Biochemist: The target is V-type proton ATPase subunit E from Candidatus Acetothermia bacterium.

Target sequence: MTDVKTAGELAALTEHVLHQARKNAEQIVARARQEAEKIISQAEEQAKVREEELVHAGMEEVTRLRRQIVSQAQLRLKEELLREKAEILGRIVGEIRDRLTTMCAKDGKEYLDVLVGLVEAAISGEEKLPKRLILHLSPQDIARYEKELPTAITARTGVKQVELVPEPIRGGVIVEIPESHVEVDSSVSRLLQEFTPKVEALVTREIFAPLNGGGE

Starting minibinder: KSLLDIILEFIDPKDIYKLIADALKARLERRKKLAKKLGKIDESEEFFDRFEENYKEFSEISKKDDDDDDDDEELKKLIRKLLEVLKEFNKVLQ

Structure prediction before any mutation:
């Protein structure tokens, strides 16, 4: 029965070989699990980075949209303030036009004084007192003031020769100074053209600028 | 003497201030209609009250028949208050 002792030795060797094969198989599985965990861990990290990138990009887009909305609102407010200012100026200029029209339509000392003042202002730029003035007025104003206007101008300015010539204007006077080859348009239409920007500057300075300057 | 000075001799400064205040009142009325359309009447009620209070004070001072320089500055101040109310009201409606 040498076979019994040999059979025991063969069984022991077989058991050793199976044990090593099982151990090797366990190592292969353990390495595969480590590789799988590494793949999953890397995927999770990449997903986290991507999520942070998406949140960051979303926050930047929200910031950009907010700035755009604020900028558009500021532009609309500015446009509304400009429109309000223009409408107020239009009402003031319209009222001035209506009062000047009424004054020009009425015969009276007030309008005569305005005409004299316009002539005085027109010649104030001359270095020498003109010897002669040619005044262009409406036919209506000539009919009303032809006797009074030259006298009043001479009394206030000292100009000795004042000639009146009809002109198709609504009112006011166009002052011609032949010596200087100068013509000064002080008609109502010209006065209103010059009036509007001066009123705008005044209203802006006195009414609107303190409101804006307060926000500095 | 400027051309503006000559023209302004024929216009009482209080009339200019009144034209401005009435223009601002007309704009408030347009804002009331817009607030109604937007369903923002409750948010807007404060501005109606503030405007009306300042406009009443403006009206009382502008009706005085004296030539007091302090009245002109007070009228300008009230106009600035009216305009400020409209500015704030516009912000609520946006």

Structural biologist: All the structures and binding effects we discuss are computed, not measured.

Biochemist: The first design changes binder Ile7 to Leu, Phe10 to Ile and Lys87 to Met. Is it a weaker or stronger partner?

Structural biologist: Stronger, by prediction, so it becomes the incumbent. Lys87 hardly reaches the target, whereas Met87 rests against target Glu80 and Leu81. Ile10 keeps target Met103 and trades Glu110 and Val114 for Leu100, while Leu7 keeps target Phe195 but loses Leu191. The new hydrophobic contacts may help, though no replacement can take sole credit.

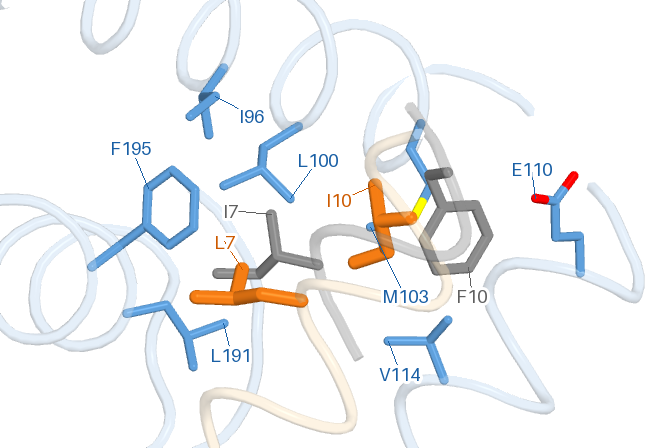
Phe10 to Ile and Ile7 to Leu, with old side chains gray, new ones orange, and target residues including Leu100, Met103 and Phe195 blue. Each close-up shows one of several predicted models, with close polar atoms joined by dashes; the text counts only contacts that most of the models share.

Biochemist: Up, down or flat: where does binding go with Ile11 to Phe, Arg80 to Lys and Leu83 to Met?

Structural biologist: Down, the prediction says. In the incumbent, Ile11 touches target Ile96 and Arg99, Arg80 hydrogen-bonds to the backbone of target Glu206, and Leu83 meets target Phe208 and Leu211. These fits may be disturbed, but the variant cannot be placed reliably.

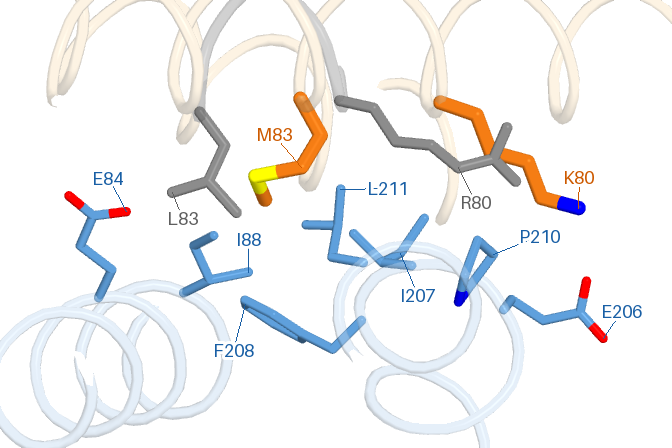
Leu83 to Met and Arg80 to Lys, with target Glu206, Phe208 and Leu211.

Biochemist: Should Leu7 to Met, Leu24 to Tyr and Lys76 to Asn bind worse than the incumbent?

Structural biologist: Yes, far worse by prediction, with no dependable bound structure. Neutral Asn76 cannot keep lysine's salt bridge to target Glu206, and Tyr24 might crowd target Ile88, which leucine touches. How Met7 meets target Phe195 here is unknown.

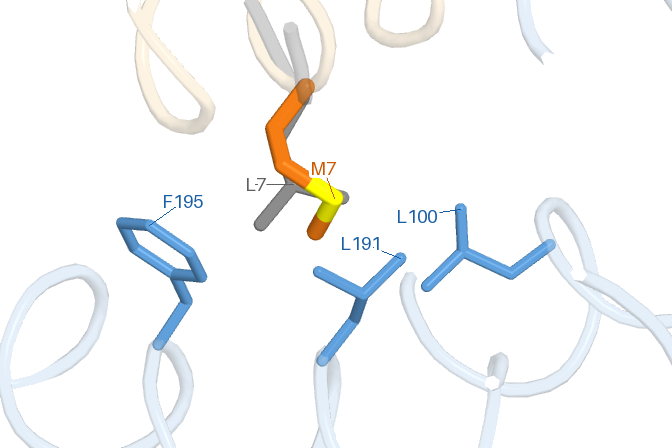
Leu7 to Met, with target Leu100, Leu191 and Phe195.

Biochemist: Do Ile10 to Phe, Arg27 to Ile and Lys76 to Ala make a weaker or stronger partner?

Structural biologist: Weaker, as modelled. Phe10 recovers its original contacts and loses target Leu100. Ile27 still touches target Glu84 but forfeits the salt bridges to it and Glu87, while Ala76 lets go of target Glu206 and Ile207. Lost charge pairing is a plausible cause.

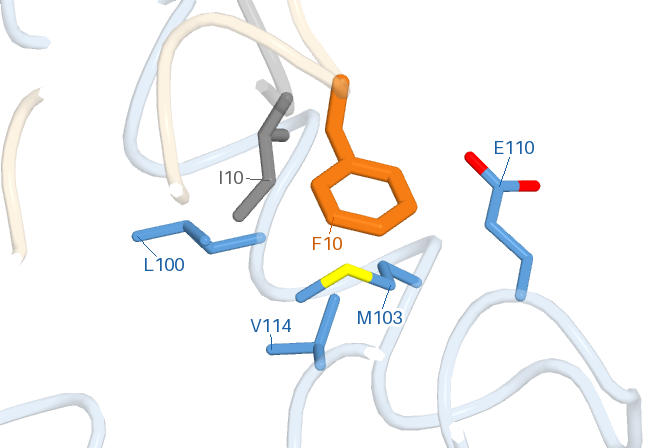
Ile10 to Phe, with target Leu100, Met103, Glu110 and Val114.

Biochemist: Is binding up, down or flat with Lys1 to Gly, Leu7 to Met and Ala26 to Leu?

Structural biologist: About flat in the prediction, so the incumbent stays. Met7 adds target Leu100 and Leu191 to Phe195, positions 1 and 26 remain peripheral, and some packing is lost elsewhere. Methionine seems tolerated, which points to Tyr24 or Asn76 in the earlier large drop.

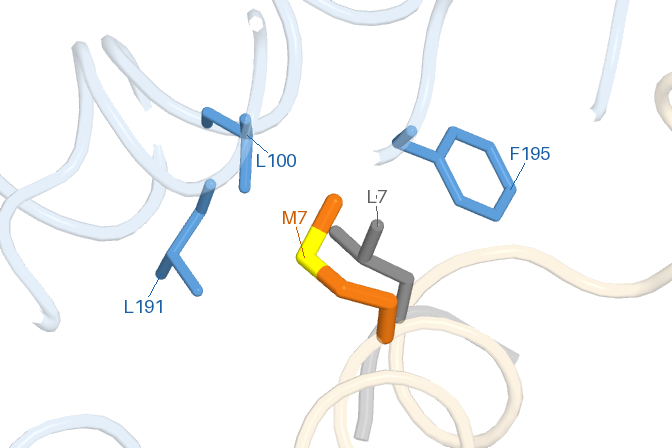
Leu7 to Met, beside target Leu100, Leu191 and Phe195.

Biochemist: Would you expect worse binding from Arg27 to Glu, Arg30 to Trp and Lys76 to Glu?

Structural biologist: Yes, I expect far worse. The original residues form salt bridges with target Glu84, Glu87 and Glu206. The new arrangement is uncertain, but removing those positive charges and facing acids with acids probably turns attraction into repulsion.

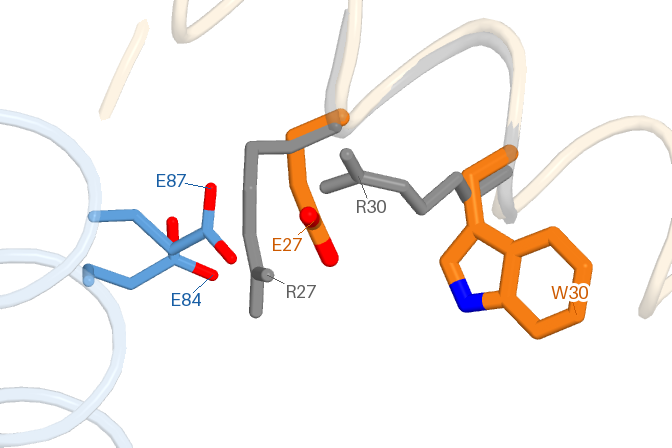
Arg27 to Glu and Arg30 to Trp, overlaid on the incumbent's pose, with target Glu84 and Glu87.

Biochemist: Weaker or stronger with Ile6 to Ser, Arg30 to Lys and Arg80 to Tyr?

Structural biologist: Weaker, as computed, and without a trustworthy pose. Small, polar serine would poorly reproduce Ile6's packing against target Leu118. Tyr80 may lose arginine's hydrogen bond to the target backbone, while Lys30 at least retains the charge that pairs with target Glu87.

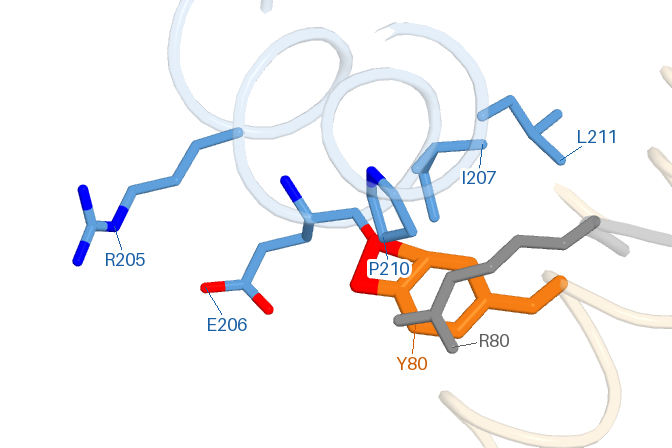
Arg80 to Tyr, with target Glu206, Ile207, Pro210 and Leu211.

Biochemist: Take Ile11 to Leu, Leu19 to Phe and Met87 to Ile. Up, down or flat?

Structural biologist: Predicted binding goes down. In the incumbent, Ile11 lies against target Ile96 and Arg99, Leu19 against target Ile92 and Glu95, and Met87 against target Glu80 and Leu81. All stay hydrophobic, so shape may matter, but no reliable structure shows where.

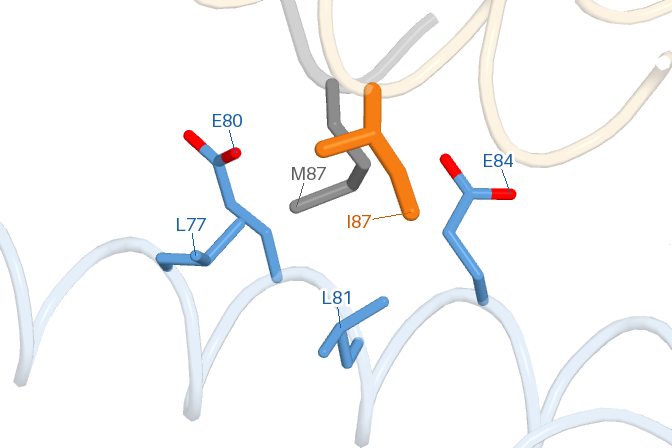
Met87 to Ile, with target Leu77, Glu80 and Leu81.

Biochemist: Should Asp15 to Glu, Ala23 to Val and Arg80 to Glu fall below the incumbent?

Structural biologist: Yes, far below in predicted binding, and the placement is unresolved. Glu80 would put a negative charge where arginine donates a hydrogen bond to target Glu206's backbone. Val23 might crowd target Ile88 and Arg91, and the longer Glu15 could shift the salt bridge to target Arg99.

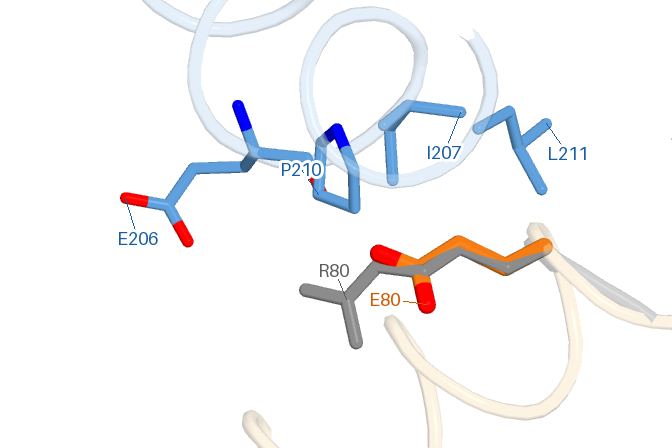
Arg80 to Glu, overlaid on the incumbent's pose, with target Glu206, Ile207 and Pro210.

Biochemist: Is the binder a weaker or stronger partner with Leu3 to Glu, Ile79 to Pro and Leu86 to Val?

Structural biologist: Weaker, the computation suggests, though it settles on no clear pose. Leu3 contacts target Leu191, Ile79 contacts target Ile207, and Leu86 only grazes the target. Glutamate may suit its hydrophobic neighbour poorly, and proline probably disrupts the binder's fourth helix.

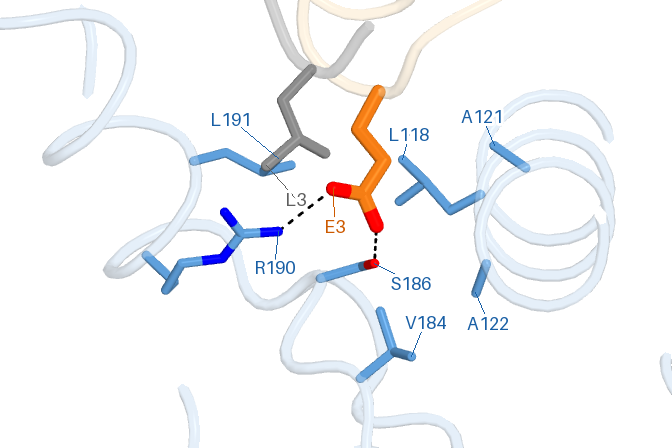
Leu3 to Glu, with target Leu118, Ser186 and Leu191.

Biochemist: Up, down or flat for Ile20 to Tyr, Ala23 to Val and Leu83 to Ile?

Structural biologist: Sharply down, by prediction. Ile20 and Ala23 both sit against target Ile88, where larger side chains may not fit. Isoleucine's different branching could also spoil Leu83's fit with target Phe208 and Leu211. Without a credible pose, this remains inference.

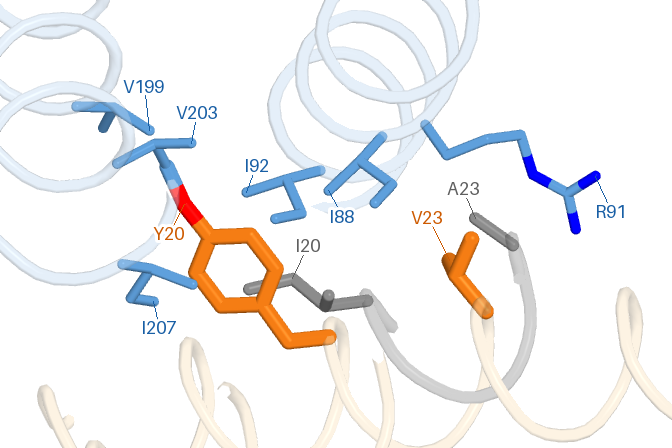
Ile20 to Tyr and Ala23 to Val, with target Ile88, Arg91 and Ile92.

Biochemist: Should a design with Arg31 to Ile, Ile79 to Trp and Leu83 to Met bind worse than the incumbent?

Structural biologist: Yes, it is predicted to bind far worse. Ile31 cannot keep the salt bridge to target Glu84, Trp79 may be too bulky beside target Ile207, and Met83 may alter the packing on target Phe208. The new contacts are too uncertain to apportion blame.

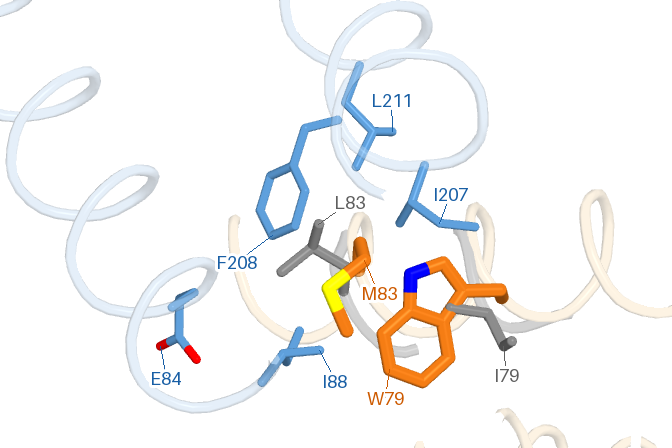
Leu83 to Met and Ile79 to Trp, overlaid on the incumbent's pose, with target Ile207, Phe208 and Leu211.

Biochemist: What about Leu3 to His, Pro13 to Lys and Ala23 to Thr: weaker or stronger?

Structural biologist: Stronger, as modelled, making this the new incumbent. His3 preserves the contact with target Leu191 and adds hydrogen bonds to target Ser186 and Glu194. Thr23 keeps alanine's contacts and also reaches target Glu87, so size alone seems unlikely to explain the Val23 designs. Position 13 has no lasting contact either way. The added polar contacts plausibly contribute.

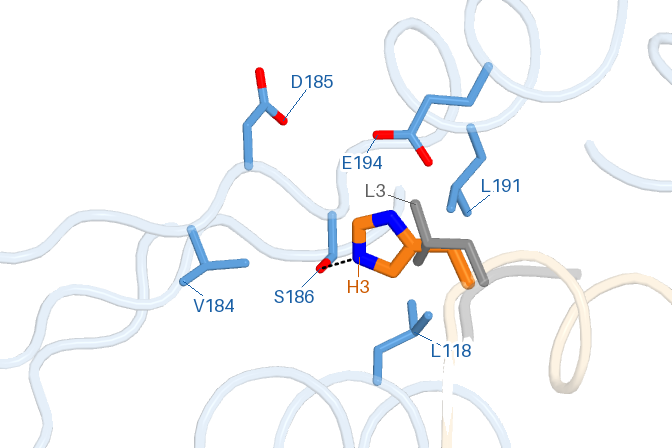
Leu3 to His, with target Ser186, Leu191 and Glu194.

Biochemist: Does binding go up, down or stay flat with Ile11 to Leu, Asp12 to Pro and Leu24 to Gln?

Structural biologist: Up by a large predicted margin, so all three carry forward. Leu11 adds target Glu95 to Ile96 and Arg99, and binder Leu7 and Ile10 now reach target Ile96 too, though some packing elsewhere is lost. Pro12 and Gln24 only brush the target. Proline may stiffen the loop after the first helix and improve its seating. Leu11 also appears in an earlier losing design, so it is no guarantee alone.

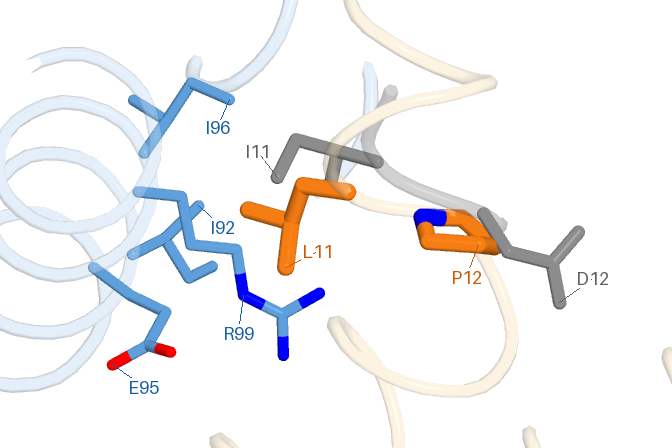
Ile11 to Leu and Asp12 to Pro, with target Glu95, Ile96 and Arg99.

Biochemist: Should Ser2 to Asn, Ile6 to Leu and Asn90 to Asp bind worse than this incumbent?

Structural biologist: Yes, worse in the prediction. Asn90 skims target Glu80, whereas Asp90 brings a negative charge near both it and target Glu84. Position 6 moves from target Gly117 and Leu118 to Phe195, while His3 loses target Ser186 and Leu4 loses target Phe195. Position 2 stays uninvolved. Repulsion and a shifted first helix could both contribute.

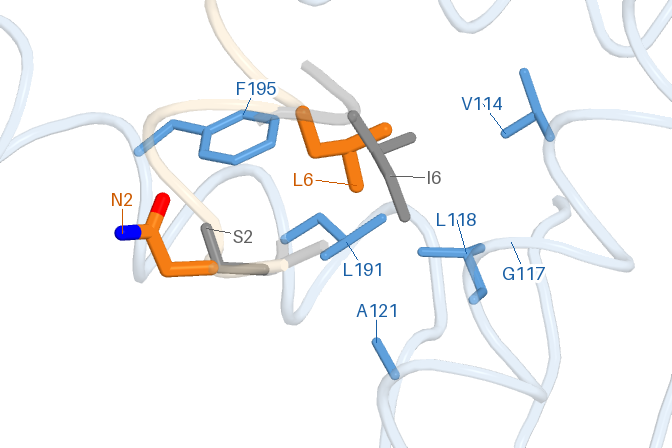
Ile6 to Leu and Ser2 to Asn, with target Gly117, Leu118 and Phe195.

Biochemist: Which design is best overall?

Structural biologist: The incumbent, carrying His3, Leu7, Ile10, Leu11, Pro12, Lys13, Thr23, Gln24 and Met87. It is predicted to bind far better than the start, with a confidently modelled interface.

Final sequence: KSHLDILLEILPKKDIYKLIADTQKARLERRKKLAKKLGKIDESEEFFDRFEENYKEFSEISKKDDDDDDDDEELKKLIRKLLEVLMEFNKVLQ

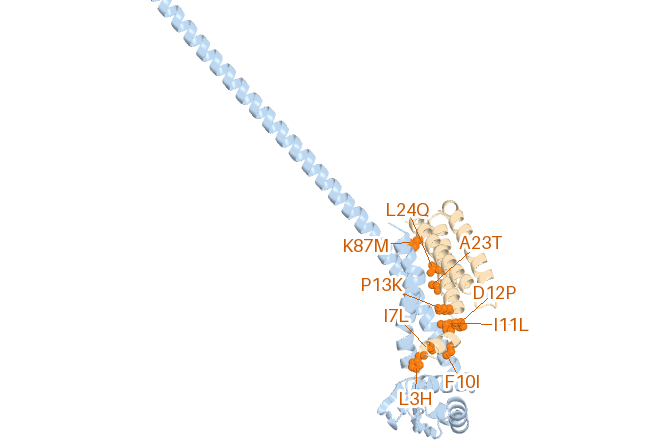
The final complex, with the target pale blue, the binder pale orange and side chains that differ from the start as orange spheres.

Biochemist: What does this target want from a binder?

Structural biologist: The predictions favor aliphatic side chains across three binder helices. Leu4, Ile6, Leu7, Ile10 and the adjoining Leu11 cover the target patch around Ile96, Leu118 and Phe195. Ile16, Leu19 and Ile20 cover target Ile88 and Ile92, while Ile79, Leu83 and Met87 meet target Ile207, Phe208 and Leu81, respectively.

Around these, they favor complementary polar groups: arginines at 27, 30 and 31 facing the target's Glu80, Glu84 and Glu87 patch, Lys76 and Arg80 at target Glu206, Asp15 at target Arg99, and His3 hydrogen-bonding to target Ser186 and Glu194. Proline appears welcome in the loop at 12.

They disfavor removing those salt bridges, adding acids at binder positions 27, 76, 80 or 90, putting aromatics into the aliphatic core, and placing proline within the fourth helix. Since the replacements come in groups, each individual preference remains an inference.